Target, a pyridoxamine 5'-phosphate oxidase family protein from Actinomycetes (possibly a single domain of it): MRSTTYCNLVTTGPAGPTARLVQPFPADDELVVHLGTDPTSRKARQIRADDNVLLVYQRDRDRACVVAYCRARIQEDPATARRYFMPSWRAFWPDGPGDDFVVIRCEPYALEIWDARRGITPPPFGRRCARLEYRDDGVWELDDV

Starting minibinder, 81 residues: MKKKNRKKSNEPLSYEEYEELFDEFLEEKGSESVNFSKFLDFVVEEYGIDPDNEDLLMQVKSFLGVAKAKALAMEALKKKQ

Predicted complex (target, then binder):
């Protein structure tokens, strides 16, 4: 595929953070992200214990990274599973989304961005990320500069 | 300037082509106007992409999901200047 649809999902375990490559659906206009996984996986177990996750979208060629800080929710209903099942995933779920497939809904509450191509390189001298936090009034506001 | 009358096709755009389109979109519409519907319309108009092609729609959505976060940061940094 010619676009970057993959990211790293970071979850929290007893011994600290763990990460793995995932293929999420694209974020919507509210930046909510959905992805499918095995409900018995380590990532699913860790999310049930601690719903704080990161989605890390890195692109080395642009010297850029977008990190979404999210609350994750596991959704088990069949309608959601059918909606968020990519056809190419039949390689891992040959019978489609059954009892061995769940959806993780990731709702962002903060974003951290560093992007040299776009000039998102806050002071001092680009040594910090731009951090945005989602406020109760629905506005993304810049945190410390 | 950039080519405006590319043939309609199911050929995927490269990531660099999406970046150029996004630069042009921001210049014309402003960073506060970023949403999927508006950007899709812009891509369709500029490159003649078939909006019924699900793979191309997925590419546009995938690109914009990350790009929107960047646009929010750019707008917020501009306001703090």
């Amino acid at each position: 595929m010619r676009s970057t649809t993959y990211c790293n999902l970071v979850t929290t375990g007893p011994a600290g953070p763990t990460a793995r490559l995932v293929q999420p659906f694209p974020a919507d206009d509210e930046l909510v992200v959905h992805l499918g996984t095995d409900p018995t996986s380590r990532k699913a177990r860790q999310i049930r214990a601690d719903d704080n996750v990161l989605l890390v979208y890195q692109r080395d060629r642009d010297r850029a990274c977008v990190v979404a800080y999210c609350r994750a929710r596991i959704q088990e209903d069949p309608a959601t599973a059918r909606r968020y099942f990519m056809p190419s995933w039949r390689a891992f779920w040959p019978d489609g989304p059954g009892d061995d497939f769940v959806v993780i809904r990731c709702e962002p509450y903060a974003l951290e961005i560093w992007d040299a191509r776009r000039g998102i390189t806050p002071p001092p001298f680009g040594r910090r990320c731009a951090r945005l936090e989602y406020r109760d009034d629905g506005v993304w506001e810049l945190d410390d500069v | 300037m950039k080519k405006k009358n590319r043939k309609k096709s199911n050929e995927p755009l490269s990531y660099e082509e999406y970046e150029e389109l996004f630069d042009e979109f921001l210049e014309e519409k402003g960073s506060e106007s970023v949403n999927f519907s508006k950007f899709l319309d812009f891509v369709v108009e500029e490159y003649g992409i078939d909006p019924d092609n699900e793979d191309l729609l997925m590419q546009v959505k995938s690109f914009l999901g990350v790009a929107k976060a960047k646009a929010l940061a750019m707008e917020a940094l501009k306001k703090k200047q």

The site centres on a largely hydrophobic surface of the target, formed by the strand residues Tyr57, Val66 and Ile113 together with Ile120, Trp140 and Leu142. Helix 3 of the binder lies along this surface and reaches a target loop carrying Phe25, Pro26 and Asp29, which helix 2 also touches. Helix 1 faces a charged patch that includes the target's Arg59, Arg61, Asp62, Arg117 and Arg118.

All structures and outcomes described here are computational predictions, and none has been checked by experiment. Each round makes one mutation in the parent, the best binder design up to that point, and is judged against it.

Round 1 mutates valine 66 to lysine, and the design ranks far lower. In the parent, this helix 3 valine rests against the target's Tyr57 and Val66. With lysine, no reliable binding mode is predicted, probably because a long, charged side chain is hard to bury in this hydrophobic patch.

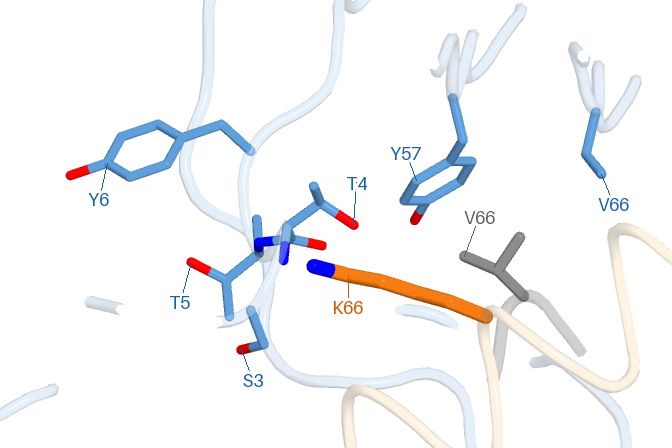
Valine 66 to lysine, overlaid on the parent's pose near target Tyr57 and Val66, with the old side chain gray, the new one orange and target residues blue. In every panel, a dashed line is a polar contact in that particular model; the text counts only contacts that most of the models share.

In round 2, glutamate 19 to tryptophan gives a better predicted binder, which becomes the parent. The helix 1 glutamate forms salt bridges with the target's Arg117 and Arg118 but sits near the like-charged Asp62. Tryptophan instead lies against Arg118, and binder Tyr15 gains a hydrogen bond to Asp62. Relief of the repulsion and a broad ring against arginine plausibly outweigh the lost salt bridges.

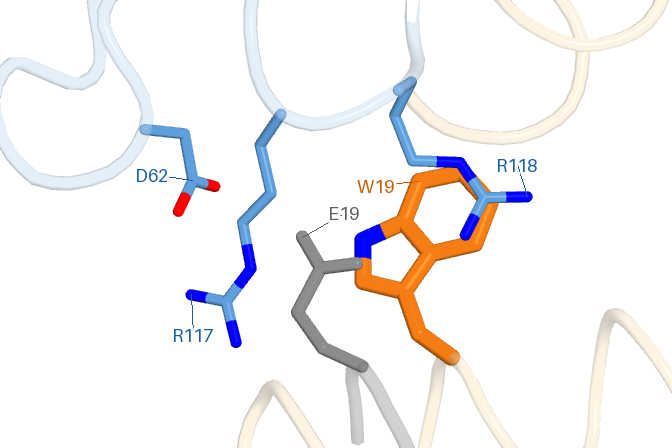
Glutamate 19 to tryptophan, with target Asp62, Arg117 and Arg118.

Methionine 74 to glutamate, in round 3, leaves the ranking essentially unchanged. Both side chains touch the target's Ile120 from helix 3, and glutamate adds a salt bridge to Arg118. The cost of drawing a charge out of water may cancel that gain. Met74 stays.

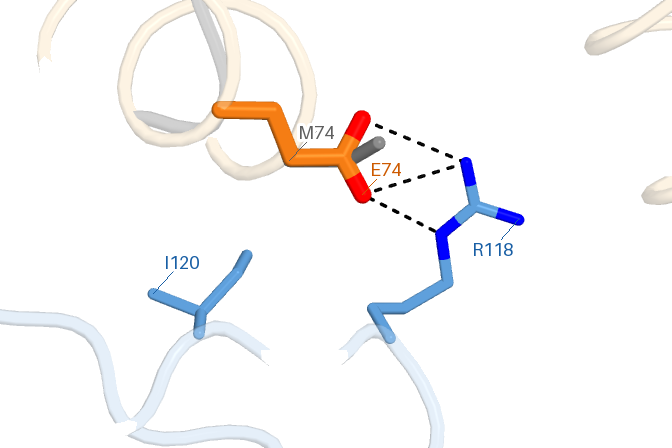
Methionine 74 to glutamate, with target Arg118 and Ile120.

Round 4 changes glutamate 16 to arginine, and the variant ranks about level with the parent. Salt bridges from helix 1 to the target's Arg61 and Arg117 give way to a like charge near Arg117. Since even charge reversal is tolerated, these pairs appear to contribute little. Glu16 is retained.

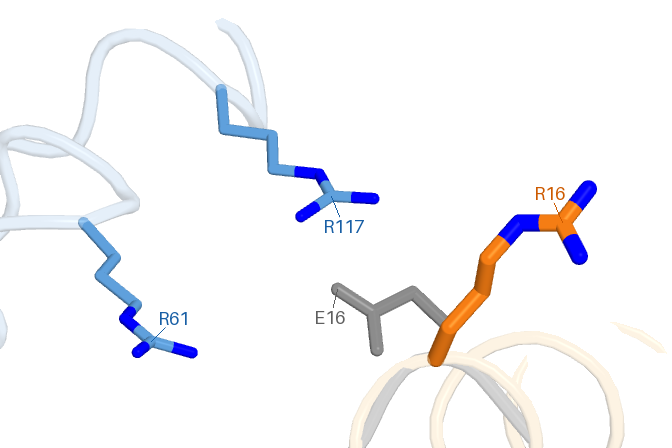
Glutamate 16 to arginine, with target Arg61 and Arg117.

With alanine 76 to lysine, round 5 yields a poorer predicted binder. The helix 3 alanine touches the target's Leu142. Lysine keeps that contact, reaches Leu132, hydrogen bonds to the Trp140 backbone and pairs with Glu141, while binder Tyr15 loses its hydrogen bond to target Asp62. The added contacts do not explain the decline, and the mutation is dropped.

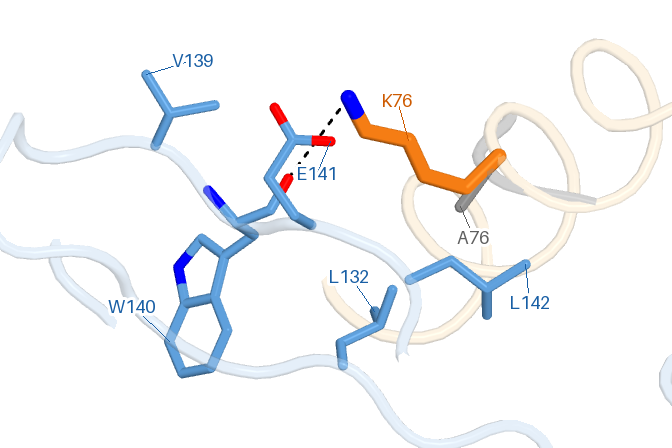
Alanine 76 to lysine, with target Leu132, Trp140, Glu141 and Leu142.

Round 6 mutates valine 66 to isoleucine, which ranks higher and is carried forward. In the current parent, valine only grazes the target's Tyr57 and Val66. Isoleucine packs properly against Tyr57, and binder Met58 gains contact with target Phe25. The extra carbon seems to fill spare room while, unlike lysine, keeping the position nonpolar.

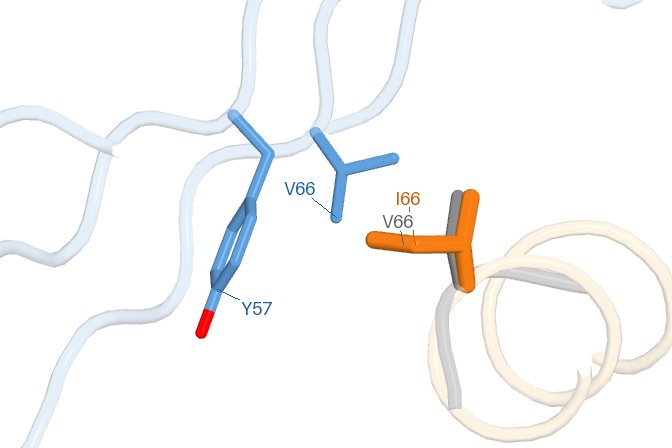
Valine 66 to isoleucine, with target Tyr57 and Val66.

Tryptophan 19 to glutamate, in round 7, ranks far lower. This reversion restores the salt bridges to the target's Arg117 and Arg118, along with the close approach to Asp62. Helix 3 contacts shift too, with binder Leu77 losing target Pro122. Tryptophan is thus preferred with either valine or isoleucine at position 66, and it stays.

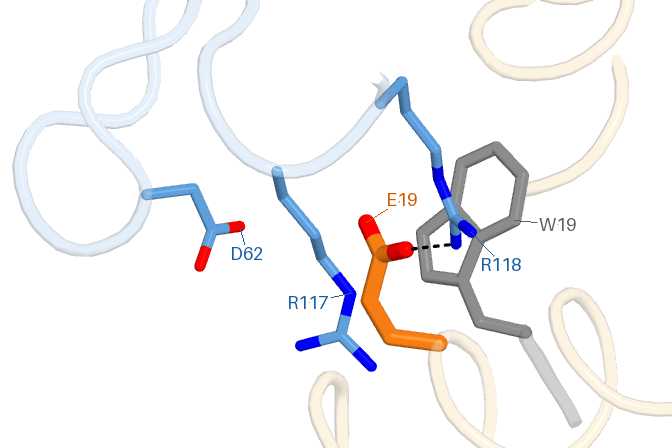
Tryptophan 19 to glutamate, with target Asp62, Arg117 and Arg118.

Round 8 takes alanine 73 to tyrosine and produces a much poorer predicted binder. Alanine sits against the target's Ile120, whereas tyrosine also reaches Ala130 and Leu142. Further along helix 3, however, Met58, Ser62 and Lys70 lose their contacts with target Phe25, Pro26 and Val66, respectively. The ring probably props the helix away from the surface.

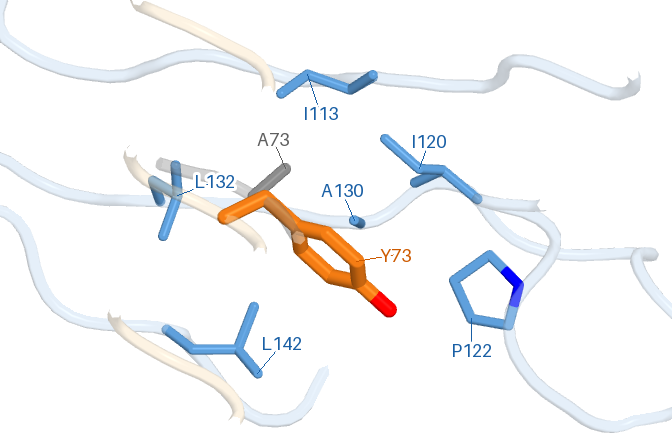
Alanine 73 to tyrosine, with target Ile120, Ala130 and Leu142.

In round 9, lysine 68 to isoleucine ranks lower. Both residues contact the target's Leu31 from helix 3, but only lysine can donate a side-chain hydrogen bond to the backbone of Asp29. Losing this polar link is a likely cause, although the bond from binder Tyr15 to target Asp62 also disappears.

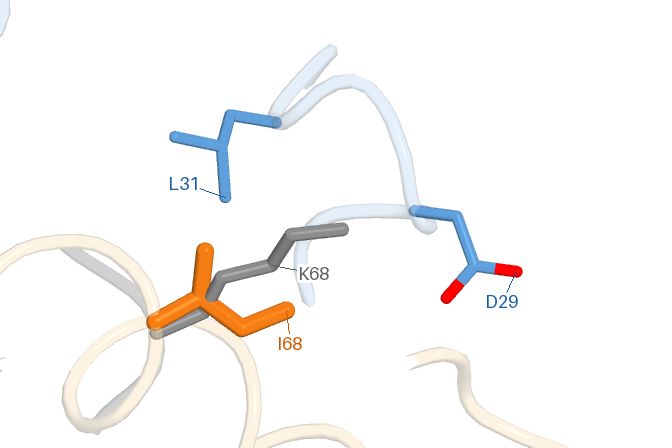
Lysine 68 to isoleucine, with target Asp29 and Leu31.

Phenylalanine 36 to methionine makes the round 10 design a poorer predicted binder. This helix 2 position hydrogen bonds to the target's Asp29 through its backbone, and methionine preserves the bond. Elsewhere, binder Ser62 loses target Pro26, and binder Tyr15 touches Asp62 without hydrogen bonding. The effect may be indirect, with the ring supporting the binder's own fold.

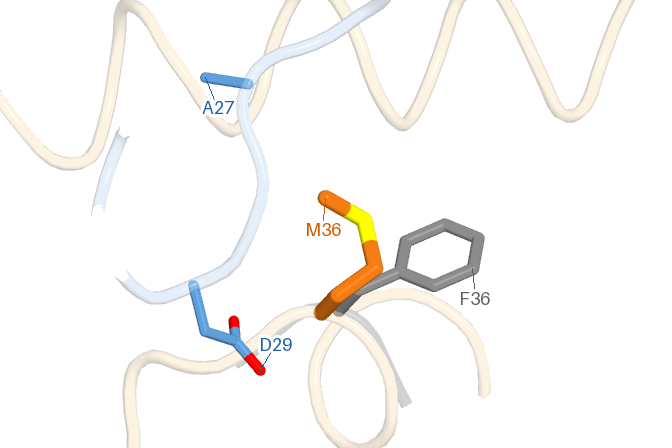
Phenylalanine 36 to methionine, with target Ala27 and Asp29.

Round 11 changes methionine 58 to aspartate, and the design ranks lower. From helix 3, methionine covers the target's Phe25 and Pro26, whereas aspartate merely brushes Pro26. A short, charged side chain appears ill suited to these nonpolar rings.

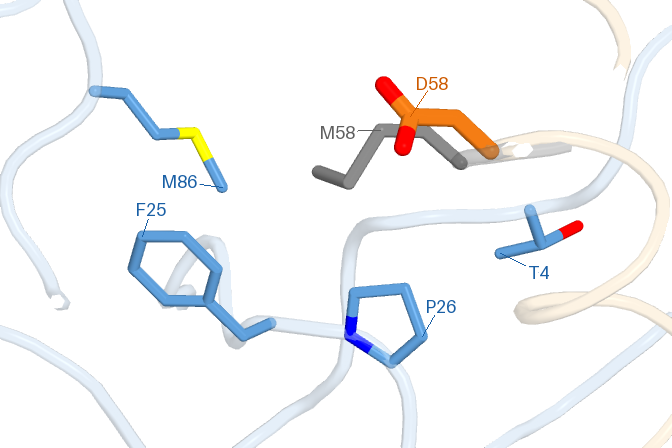
Methionine 58 to aspartate, with target Phe25 and Pro26.

For lysine 61 to leucine, in round 12, the result is a far lower rank. Either residue contacts the target's Pro26 from helix 3. With leucine, binder Asn35 and Phe36 make new contacts around target Asp28 and Asp29, and Tyr15 loses its hydrogen bond to target Asp62. These changes do not readily explain so large a drop, though a branched, nonpolar residue may fit poorly beside this acidic loop.

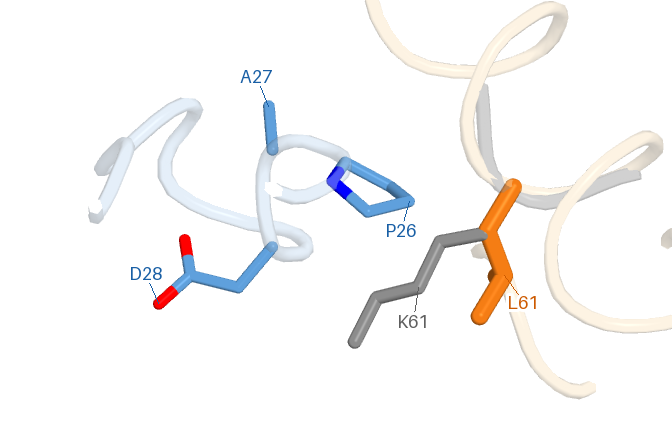
Lysine 61 to leucine, with target Pro26, Ala27 and Asp28.

Round 13 mutates phenylalanine 36 to tyrosine, with no appreciable change in rank. The backbone hydrogen bond to the target's Asp29 persists. Taken with the methionine variant, this suggests that an aromatic ring matters here and that a hydroxyl is tolerated. The parent keeps Phe36.

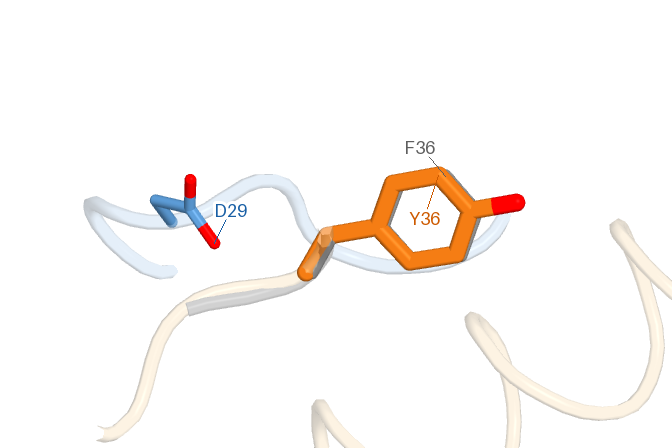
Phenylalanine 36 to tyrosine, with target Asp29.

Lysine 80 to leucine, in round 14, is a comparable predicted binder and is not adopted. At the end of helix 3, leucine maintains contact with the target's Leu142 but forfeits a salt bridge to Asp144. That peripheral charge pair seems dispensable.

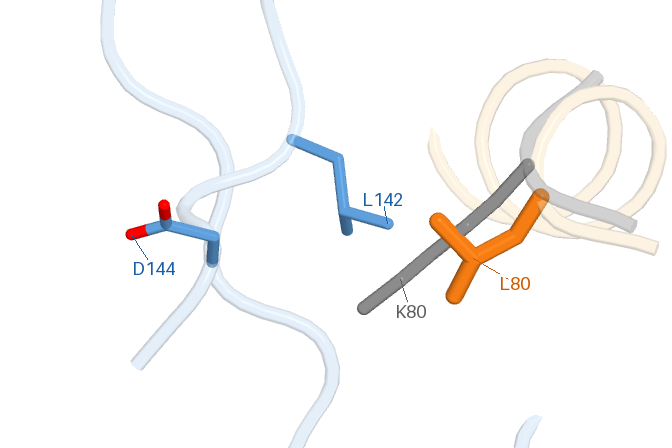
Lysine 80 to leucine, with target Leu142 and Asp144.

In round 15, lysine 61 to glutamine ranks alongside the parent. Glutamine still lies against the target's Pro26 and adds a hydrogen bond to the Ala27 backbone. Given the leucine result, the position appears to want a long side chain with a polar tip, not necessarily a charged one. Lys61 remains.

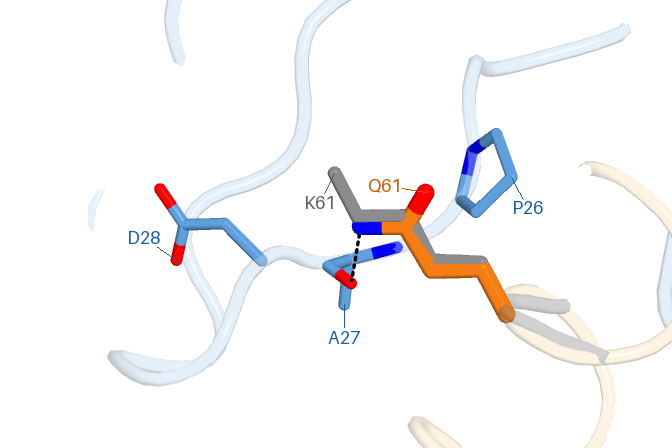
Lysine 61 to glutamine, with target Pro26, Ala27 and Asp28.

Round 16 changes aspartate 23 to phenylalanine, giving a better predicted binder and a new parent. The helix 1 aspartate pairs with the target's Arg118, whereas phenylalanine makes no consistent contact with the target. Arg118 now pairs with binder Glu16 and touches Met74, so the benefit may come indirectly from this rearrangement. Binder Tyr15 loses its hydrogen bond to target Asp62 here too, suggesting that this bond is not decisive.

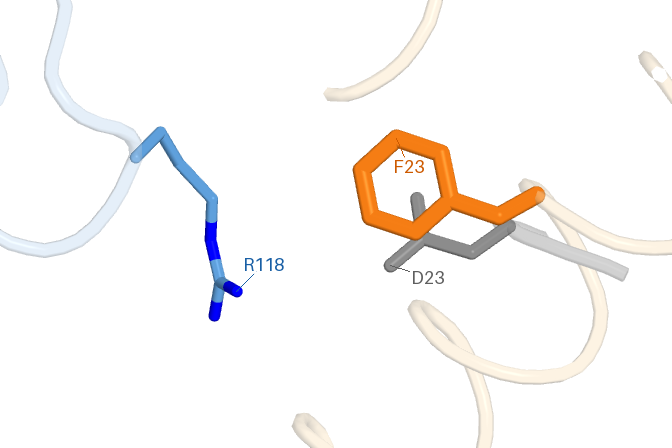
Aspartate 23 to phenylalanine, with target Arg118.

Leucine 77 to alanine ranks far lower in round 17. The helix 3 leucine nestles among the target's Ile120, Pro122 and Leu142, while alanine scarcely reaches Leu142. Binder Met58 and Ser62 also lose contact with target Phe25 and Pro26, respectively, as if the leucine anchors the whole helix.

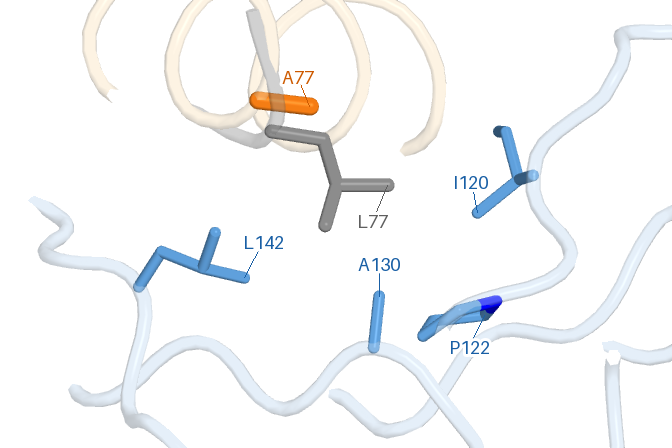
Leucine 77 to alanine, with target Ile120, Pro122 and Leu142.

Round 18 takes alanine 69 to methionine, and the rank holds roughly steady. Alanine, on helix 3, only skims the target's Val66, Leu111, Ile113 and Leu132. Methionine packs against Leu31, Val66 and Leu111, while binder Ser62 loses target Pro26. There seems to be room for a larger residue but no net benefit, and Ala69 stays.

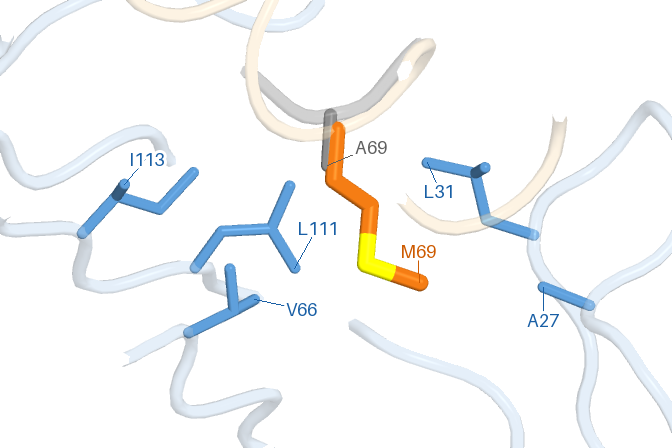
Alanine 69 to methionine, with target Leu31, Val66, Leu111 and Ile113.

Serine 62 to threonine, in round 19, is neither a better nor a poorer predicted binder. Serine touches the target's Pro26 from helix 3. Threonine instead contacts Met1, Thr4 and Thr5 and hydrogen bonds to the Ser3 backbone, and other binder residues also engage target Met1. This terminal segment may be too mobile to reward such contacts, and the mutation is not kept.

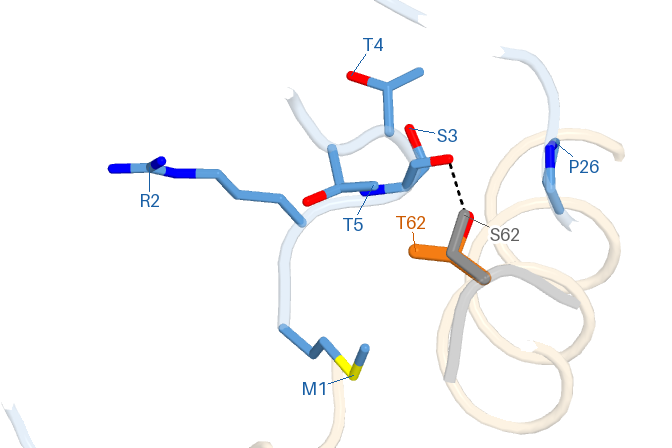
Serine 62 to threonine, with target Met1, Ser3, Thr4, Thr5 and Pro26.

The best design is that of round 16, which combines glutamate 19 to tryptophan, valine 66 to isoleucine and aspartate 23 to phenylalanine. It ranks far higher than the starting design, and its interface is predicted with confidence.

Final sequence: MKKKNRKKSNEPLSYEEYWELFFEFLEEKGSESVNFSKFLDFVVEEYGIDPDNEDLLMQVKSFLGIAKAKALAMEALKKKQ

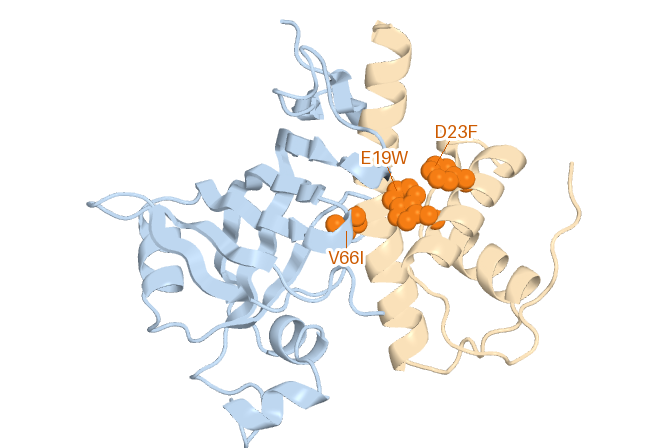
The final complex, with the target pale blue, the binder pale orange and side chains that differ from the start as orange spheres.

The predictions favor a binder whose helix 3 fits closely along the target's hydrophobic surface. They call for isoleucine at binder position 66 against target Tyr57, leucine at 77 among Ile120, Pro122 and Leu142, methionine at 58 over Phe25 and Pro26, and alanine kept at 73 and 76. Beside the target's acidic loop, they favor lysine or glutamine at 61, lysine at 68 and an aromatic residue at 36. On helix 1, they prefer tryptophan at 19 against target Arg118 and, apparently indirectly, phenylalanine at 23. Binder positions 16, 62, 69, 74 and 80 tolerate the substitutions tried. The features to avoid are charge at 58 or 66, an acid at 19 near target Asp62, bulk at 73, lysine at 76, a shortened side chain at 77, and loss of the polar tips at 61 and 68. Added salt bridges bring no predicted gain in these rounds, where close nonpolar fit appears to matter more.